Target (YopX protein domain-containing protein): MYGWIITRDVLFEKGDHSEAETEKIGTMGGHNTTFSKEEILKGVAFQMYDDDMNLYYEGKIVGDYDGFEPLDDFGMPNAGCTSIWYNGKQL

Starting binder (antibody Fv): VH: QVQLVESGGGLVKPGGSLRLSCAASGFTFGVLKVNWVRQAPGKGLEWVGRIKSKPLGYTTDHAAPVKGRFAISRDDSENTLYLQMNSLKTEDTAVYYCTTGIALILGGERRLVKVWGQGTMVTVSS VL: DIQMTQSPSSLSASVGDRVTITCRAGQSVDILLNWYQQKPGKAPKLLIYAASNLQSGVPSRFSGSGSGTDFTLTISSLQREDFATYYCQQKRSPYSFGGGTKVEIK

Here is the predicted structure of the unmutated complex.
């Protein structure tokens, strides 16, 4: 059981916004999670990057996680992120 | 399963035009940056250009020798990358490959994969 | 555009030899450098990404090092299947390849 939330969307900050594009801040994910948004926001910070080391997203995670969950659940399928970082180190 | 297939190569005269296609299958194409790379017969690899994904605004960048002559586009609904080549020169003669940025493939184990096509030959000759 | 100088352009070696190939960038590319192997008639294959990360399925005799402007690919003990042409590519757009190094059997 784990939960994560997106707290920064660098693609939206830098991108051209069509009516169909929305900022991803506040997007939540997890597995069998009962964590509230407030609890997840107090979690461990992560950053997700593409293969050219451009930052795309920041977020927070709580619960029983191995660390790849935000990347596999969201970063890769949504925007093609290839790495996730914790405390300045790539997982 | 994971595959890129180029098509549209052939013989064209200097000053002519040609459009290459690259069909993707077996992975999520729409979230990846995608590149064209060429190789003249007996020569090294040369990057031609790249188009970014929809979340990155479909922006493009090209190598200096092809700027203004080549245009990259994509159709994510058809999982297809295109290269429009105009004002062709004999020095554009090469095998043209499409290739992805590194893709994260999930299926059993997590893998980072750079997918390449087999290439299509373009010959620019009088 | 960032110029990549790869050396040597070719070399001859025997099975079991240690082989070193270098690339120098005209300006810093940080760690944004890949190494590729290409055999005749085939598309290139990624060996090393981000200067030193070994791609899954690539034998551990391959290694990469360097940052900034100077990068090295090392094959610690050359095998018969390693006779190929090797390319570096810098990944600070616009991208560019080195000129290649052909590794031939002695």
């Amino acid at each position: 059981m784990y939960g994560w939330i997106i707290t920064r969307d660098v693609l939206f900050e830098k991108g051209d916004h069509s009516e169909a594009e929305t900022e991803k801040i506040g997007t939540m994910g997890g597995h069998n999670t009962t964590f509230s948004k407030e609890e997840i926001l107090k979690g461990v910070a992560f950053q997700m990057y593409d293969d050219d080391m451009n930052l795309y997203y920041e977020g927070k995670i709580v619960g029983d996680y191995d660390g790849f969950e935000p990347l596999d659940d969201f970063g890769m399928p949504n925007a093609g992120c290839t790495s996730i970082w914790y405390n300045g180190k790539q997982l | 399963q994971v595959q890129l297939v180029e098509s549209g190569g052939g013989l064209v005269k200097p000053g002519g035009s040609l459009r290459l296609s690259c069909a993707a299958s077996g992975f999520t194409f729409g979230v990846l940056k995608v590149n064209w790379v060429r190789q003249a017969p007996g020569k090294g690899l040369e990057w031609v250009g790249r188009i970014k994904s929809k979340p990155l605004g479909y922006t493009t960048d090209h190598a200096a020798p092809v700027k203004g002559r080549f245009a990259i586009s994509r159709d994510d609904s058809e999982n297809t990358l295109y290269l429009q080549m105009n004002s062709l020169k004999t020095e554009d003669t090469a095998v043209y490959y499409c290739t992805t940025g590194i893709a994260l493939i999930l299926g059993g184990e997590r893998r980072l994969v750079k997918v390449w096509g087999q290439g299509t030959m373009v010959t620019v000759s009088s | 555009d960032i110029q990549m100088t790869q050396s040597p352009s070719s070399l001859s070696a025997s099975v079991g030899d240690r082989v070193t190939i270098t690339c120098r960038a005209g300006q810093s590319v940080d760690i944004l450098l890949n190494w590729y192997q290409q055999k005749p008639g085939k598309a290139p294959k990624l060996l090393i990404y981000a200067a030193s990360n070994l791609q899954s399925g690539v034998p551990s005799r391959f290694s990469g090092s360097g940052s900034g402007t100077d990068f090295t690919l090392t094959i610690s003990s050359l095998q018969r299947e390693d006779f190929a042409t090797y390319y570096c590519q810098q990944k600070r757009s616009p991208y560019s390849f080195g000129g290649g190094t052909k590794v031939e059997i002695k």

Heavy- and light-chain residues carry the prefixes H: and L: and are numbered sequentially along each chain, rather than by an antibody scheme. Target residues have no prefix. All structures and outcomes came from computational prediction, and no binding was measured.

The site comprised an acidic loop (Asp50, Asp51, Asp52, Met53), a largely nonpolar helical surface (Phe68, Leu71, Met76, Ala79) that also carried Asp72, and a flank formed by Leu11 and Tyr56. In the starting model, CDR-H1 and the light chain met the acidic loop, CDR-H3 extended from that loop across the helical surface, and CDR-H2 lay on the flank. Each step edited the best design so far, termed the incumbent, and was compared with it.

## Step 1: H:Gly57Arg + H:Ile102Leu + H:Ala103Phe

H:Gly57 in CDR-H2 and H:Ala103 in CDR-H3 had no steady target contact, while H:Ile102 packed against Asp51 and held it through a backbone hydrogen bond. Set against the starting design, the variant was superior in predicted binding and became the incumbent.

H:Arg57 formed a salt bridge with Glu21, H:Leu102 preserved the Asp51 contacts, and H:Phe103 grazed Thr82. Elsewhere, H:Leu104 reached Thr82 and L:Lys91 gained a salt bridge to Asp51. Added charge pairing and a better-seated CDR-H3 were both plausible causes, but this step could not separate the edits.

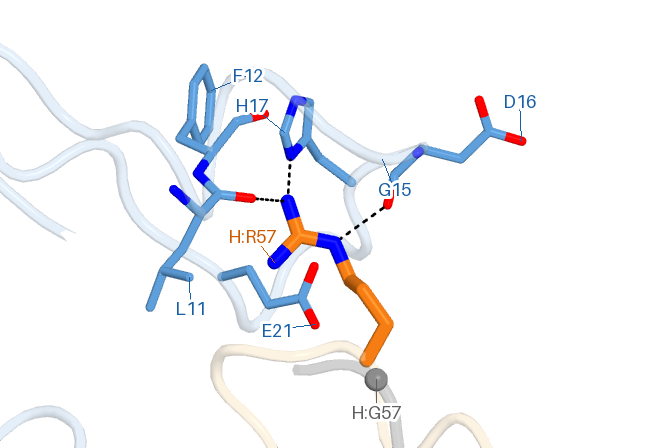
H:Gly57Arg near target Leu11, Asp16 and Glu21, with the old side chain in gray, the new one in orange and target residues in blue. Each close-up shows one of several predicted models, with close polar atoms joined by dashes; the text counts only contacts that most of the models share.

## Step 2: H:Lys33Leu

H:Lys33 in CDR-H1 formed salt bridges with Asp50, Asp51 and Asp52. When leucine was examined in its place, predicted binding was greatly diminished, and the edit was discarded.

The model could no longer place the antibody reliably. Leucine cannot offset clustered carboxylates, so the lysine's positive charge probably anchored the complex.

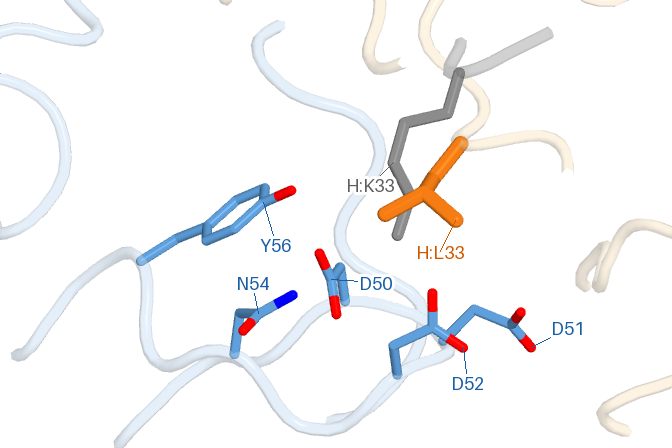
H:Lys33Leu beside target Asp50, Asp51 and Asp52.

## Step 3: H:Val31Ser + H:Leu56Phe

H:Val31 in CDR-H1 rested on Gly80, and H:Leu56 in CDR-H2 lay against Leu11 and Tyr56. The variant's predicted engagement with the target faded sharply, and the incumbent stood.

H:Ser31 hydrogen-bonded to the backbone of Met76 and Gly80 and touched Ala79, while H:Phe56 added Asp16 to the leucine's contacts. H:Arg57 traded its packing on Glu21 for a hydrogen bond to the Gly15 backbone, and H:Leu104 left Thr82. The new contacts may have come at the cost of displacing neighbors, although neither edit could be blamed individually.

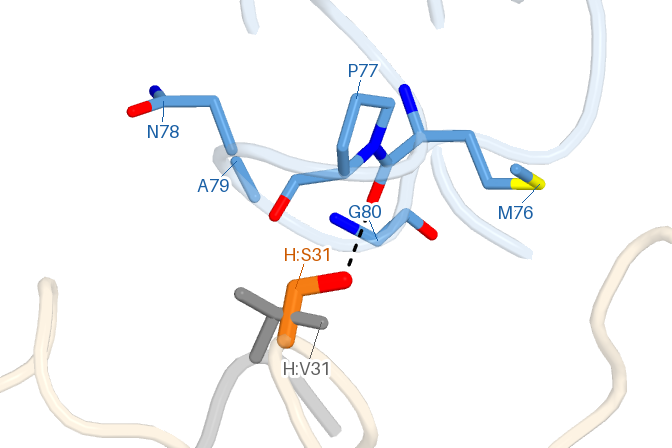
H:Val31Ser near target Met76, Ala79 and Gly80.

## Step 4: H:Arg110Gln + H:Leu112Phe + L:Tyr95Pro

In CDR-H3, H:Arg110 lay on Phe68 and formed a salt bridge with Asp72, and H:Leu112 contacted Thr82. L:Tyr95 in CDR-L3 packed against and hydrogen-bonded to Asp52. For predicted binding, the combination was strongly detrimental, and it was dropped.

H:Gln110 and H:Phe112 kept the Phe68 and Thr82 contacts, but the Asp72 salt bridge vanished and L:Pro95 had no steady partner. H:Arg50 gained a salt bridge to Asp52, while H:Leu102, H:Leu104 and L:Leu32 each lost packing. Removing polar partners from both Asp52 and Asp72 probably loosened the interface.

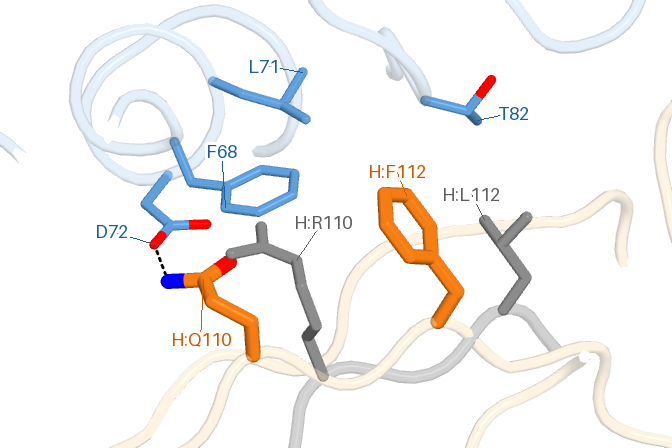
H:Arg110Gln and H:Leu112Phe with target Phe68, Leu71, Asp72 and Thr82.

## Step 5: H:Phe103Asn

H:Phe103 made only marginal contact with Thr82. Introducing asparagine lowered the predicted affinity, so phenylalanine was retained.

H:Asn103 merely brushed Met76, and packing was lost between H:Leu104 and Thr82 and between H:Arg57 and Glu21. The ring's own contact explained little; it may instead have supported the shape of CDR-H3.

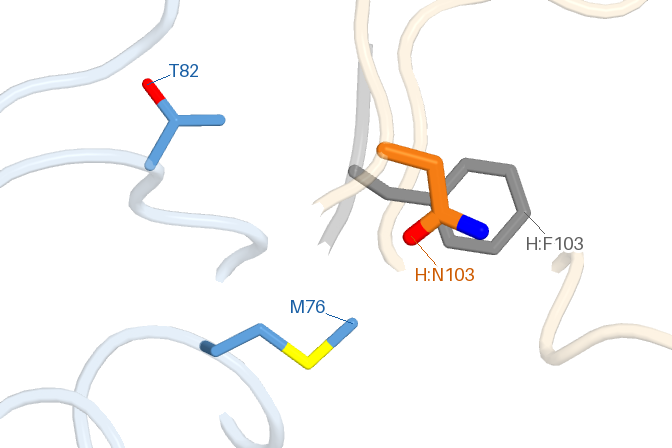
H:Phe103Asn near target Met76 and Thr82.

## Step 6: H:Lys54Leu + H:Pro55Tyr + L:Tyr95His

In CDR-H2, H:Lys54 lightly touched Glu21, and H:Pro55 skimmed Leu11, Asn78 and Ala79. L:Tyr95 hydrogen-bonded to Asp52. Compared with the incumbent, the variant was inferior in predicted binding and was not kept.

H:Leu54 met Ser18, and H:Tyr55 packed against Glu21, Asn78 and Ala79, with a hydrogen bond to the Asn78 backbone. L:His95 scarcely reached Asp52, and H:Leu106 lost Asp72, although H:Arg50 and L:Lys91 gained polar contacts with the acidic loop. Losing the tyrosine's hydrogen bond or the lysine's charge may have outweighed these additions.

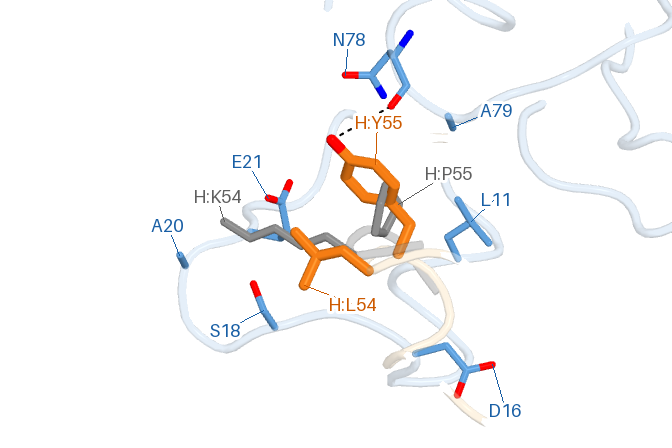
H:Pro55Tyr and H:Lys54Leu near target Ser18, Glu21, Asn78 and Ala79.

## Step 7: H:Arg110Tyr + L:Lys91Glu

H:Arg110 engaged Phe68 and Asp72, while L:Lys91 in CDR-L3 formed salt bridges with Asp51 and Asp52. With both replaced, modelled binding was severely diminished, and the incumbent remained.

No dependable binding arrangement emerged. Tyrosine removed the charge opposite Asp72, and glutamate would be expected to repel the acidic loop. Either change could have been responsible.

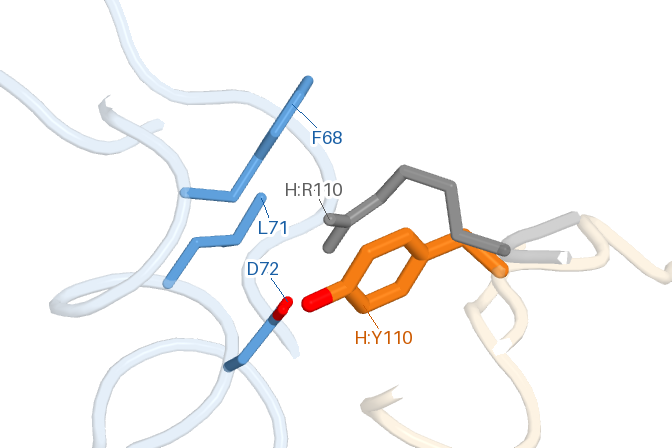
H:Arg110Tyr, laid onto the earlier design's pose, with target Phe68, Leu71 and Asp72.

## Step 8: H:Arg57Gly + H:Leu112Met

H:Arg57 packed against Glu21 and paired with its charge, and H:Leu112 rested on Thr82. The variant's predicted engagement remained about steady, leaving the incumbent in place.

H:Gly57 only grazed Asp16 and Ser18, while H:Met112 kept the Thr82 contact. Unless methionine masked a loss, the Glu21 salt bridge contributed little, which suggested that the gain in step 1 owed more to the CDR-H3 edits.

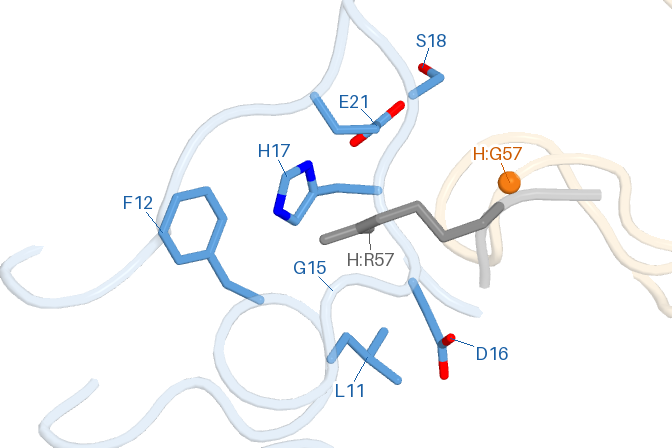
H:Arg57Gly near target Asp16, Ser18 and Glu21.

## Step 9: L:Leu32Tyr

L:Leu32 in CDR-L1 lay against Asp52 and Met53. For predicted binding, tyrosine was detrimental, and it was not adopted.

L:Tyr32 retained only Met53, and L:Tyr95 also lost its packing on Asp52. The larger ring probably disturbed the light chain's close fit around that aspartate.

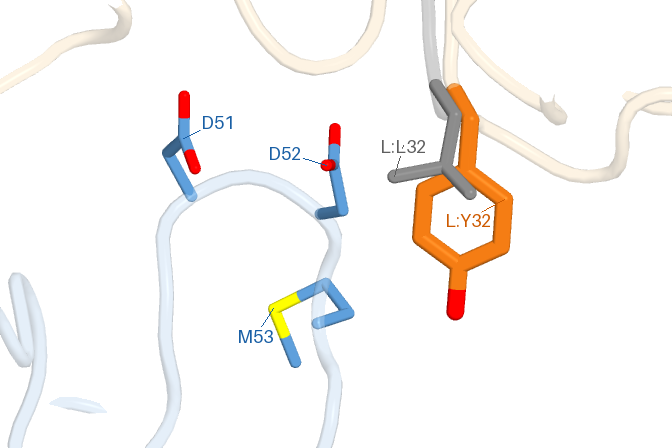
L:Leu32Tyr beside target Asp51, Asp52 and Met53.

## Step 10: H:Arg110Leu

H:Arg110, the partner of Phe68 and Asp72, was here changed alone. Introducing leucine greatly lowered the predicted affinity, and arginine was kept.

H:Leu110 still lay on Phe68 but could not pair with Asp72. Together with the glutamine and tyrosine variants, this implied that the position needed positive charge in addition to nonpolar contact.

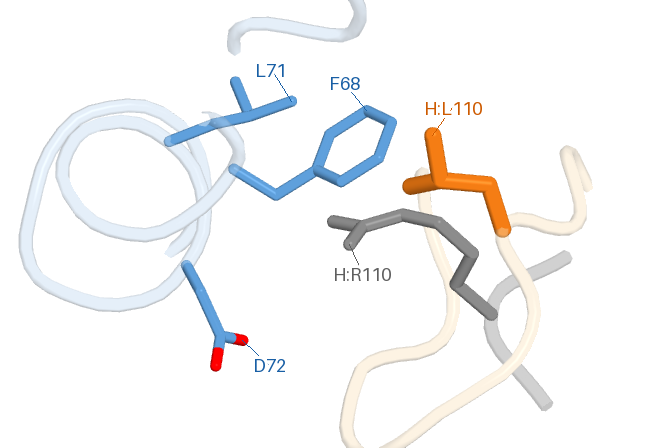
H:Arg110Leu with target Phe68, Leu71 and Asp72.

## Step 11: H:Leu56Asn

H:Leu56 made nonpolar contact with Leu11 and Tyr56. Set against the incumbent, the asparagine variant was superior in predicted binding and replaced it.

H:Asn56 gave up that packing and hydrogen-bonded to the target's Tyr56. A compact polar group apparently suited this flank better than hydrophobic bulk, consistent with the phenylalanine-containing variant of step 3.

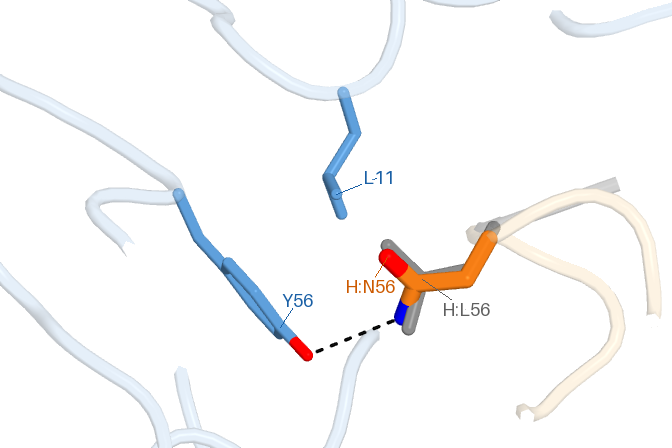
H:Leu56Asn beside target Leu11 and Tyr56.

## Step 12: H:Leu32Thr + H:Pro55Ala

H:Leu32 in CDR-H1 had no steady target contact, and H:Pro55 by now rested on Ala79. When the pair of edits was examined, predicted binding was enhanced, and both were carried forward.

H:Thr32 likewise stayed off the target, and H:Ala55 kept the Ala79 contact. H:Lys33 gained packing on Asp50, while H:Val31 lost contact with Ala79. The edited residues' own contacts did not explain the gain; a subtle adjustment of the loops around H:Lys33 was one possibility.

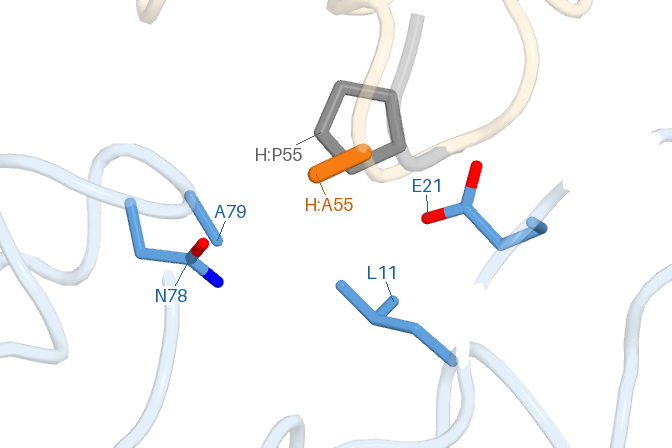
H:Pro55Ala near target Leu11, Glu21, Asn78 and Ala79.

## Step 13: H:Ser53Phe

H:Ser53 in CDR-H2 sat just within reach of Ala79. The variant's predicted engagement with the target faded, and the edit was set aside.

H:Phe53 packed against Ala79, but H:Arg57 lost a hydrogen bond that it had been making to the Leu11 backbone. The rigid ring may have been too bulky to fit without shifting CDR-H2.

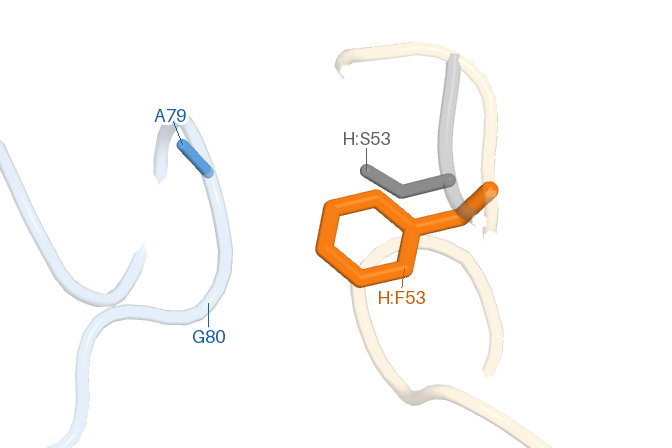
H:Ser53Phe near target Ala79 and Gly80.

## Step 14: H:Ser53Leu

The same serine, marginally in contact with Ala79, was changed to leucine. For predicted binding, the edit was essentially neutral, and the incumbent was retained.

H:Leu53 packed against Ala79, H:Val31 moved from Gly80 to Met76, and H:Lys33 lost its packing on Asp50. H:Arg57 gained His17 but again lost the Leu11 hydrogen bond, so that loss alone was unlikely to explain step 13. The more flexible leucine seemed to be accommodated, with no net benefit from covering Ala79.

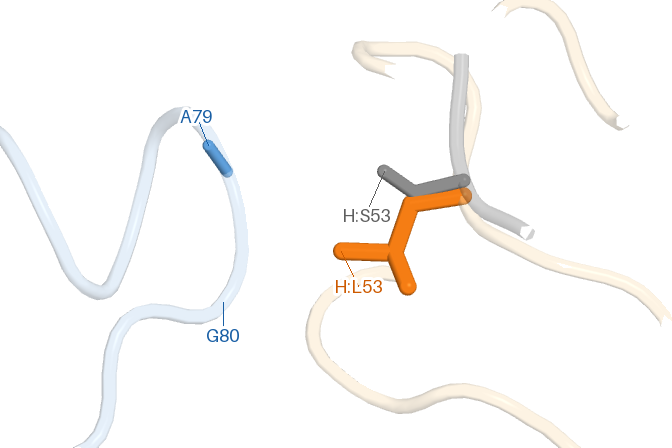
H:Ser53Leu near target Ala79 and Gly80.

## Step 15: H:Asn56Leu + H:Leu102Ile

H:Asn56 hydrogen-bonded to Tyr56, and H:Leu102 held Asp51 through packing and a backbone hydrogen bond. Reintroducing the starting residues sharply lowered the predicted affinity, and the reversions were discarded.

H:Leu56 returned to Leu11 and Tyr56, while H:Ile102 left Asp51 and only brushed Thr82. Contacts of H:Lys33 (packing on Asp50), H:Arg57 (Leu11 backbone) and H:Leu104 (Thr82) were also lost. Undoing step 11 probably explained part of the decline. The β-branched isoleucine may also have unsettled CDR-H3, although it had held Asp51 in the starting design.

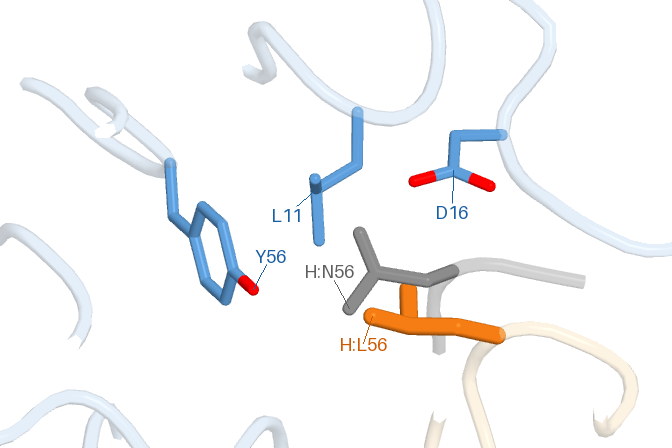
H:Asn56Leu near target Leu11, Asp16 and Tyr56.

## Final design

The best design was the incumbent from step 12: VH: QVQLVESGGGLVKPGGSLRLSCAASGFTFGVTKVNWVRQAPGKGLEWVGRIKSKANRYTTDHAAPVKGRFAISRDDSENTLYLQMNSLKTEDTAVYYCTTGLFLILGGERRLVKVWGQGTMVTVSS VL: DIQMTQSPSSLSASVGDRVTITCRAGQSVDILLNWYQQKPGKAPKLLIYAASNLQSGVPSRFSGSGSGTDFTLTISSLQREDFATYYCQQKRSPYSFGGGTKVEIK

It differed from the start by H:Leu32Thr + H:Pro55Ala + H:Leu56Asn + H:Gly57Arg + H:Ile102Leu + H:Ala103Phe. Its predicted binding was far better, and its interface was modelled with confidence.

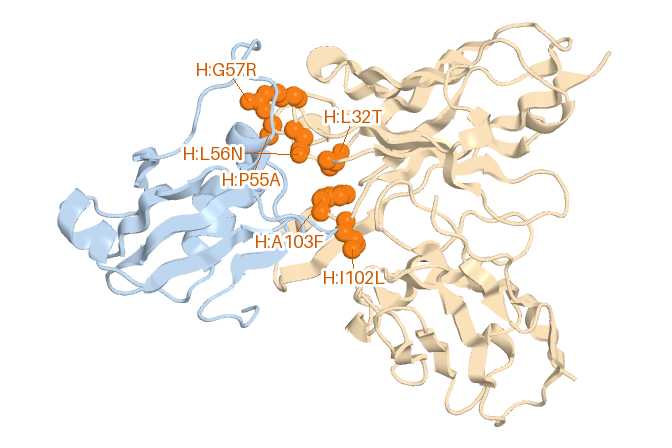
The final complex, with the target in pale blue, the binder in pale orange and side chains differing from the start as orange spheres.

## Preferences of the target

The predictions favored positive charge at H:33, facing Asp50, Asp51 and Asp52, and at H:110, where arginine paired with Asp72 while lying on Phe68. Leucine at either position was very costly. Around Asp52, they favored leucine over tyrosine at L:32. They also supported keeping L:Lys91 and the hydrogen-bonding L:Tyr95, although these were changed only alongside other residues.

In CDR-H3, the best model had H:Leu102 against Asp51 and the nonpolar H:Leu104, H:Leu106 and H:Leu112 covering Leu71, Met76 and Thr82, with phenylalanine preferred to asparagine at H:103. In CDR-H2, the predictions favored a small hydrogen-bonding side chain at H:56, opposite Tyr56, whereas arginine at H:57 appeared dispensable. H:Thr32 and H:Ala55 were supported only as a pair.

The changes to avoid, on this computed evidence, were removing the charges opposite the aspartates, placing an acidic residue near them, and adding aromatic bulk at H:53 or L:32. Additional contacts were no assurance of better predicted binding when established ones were displaced.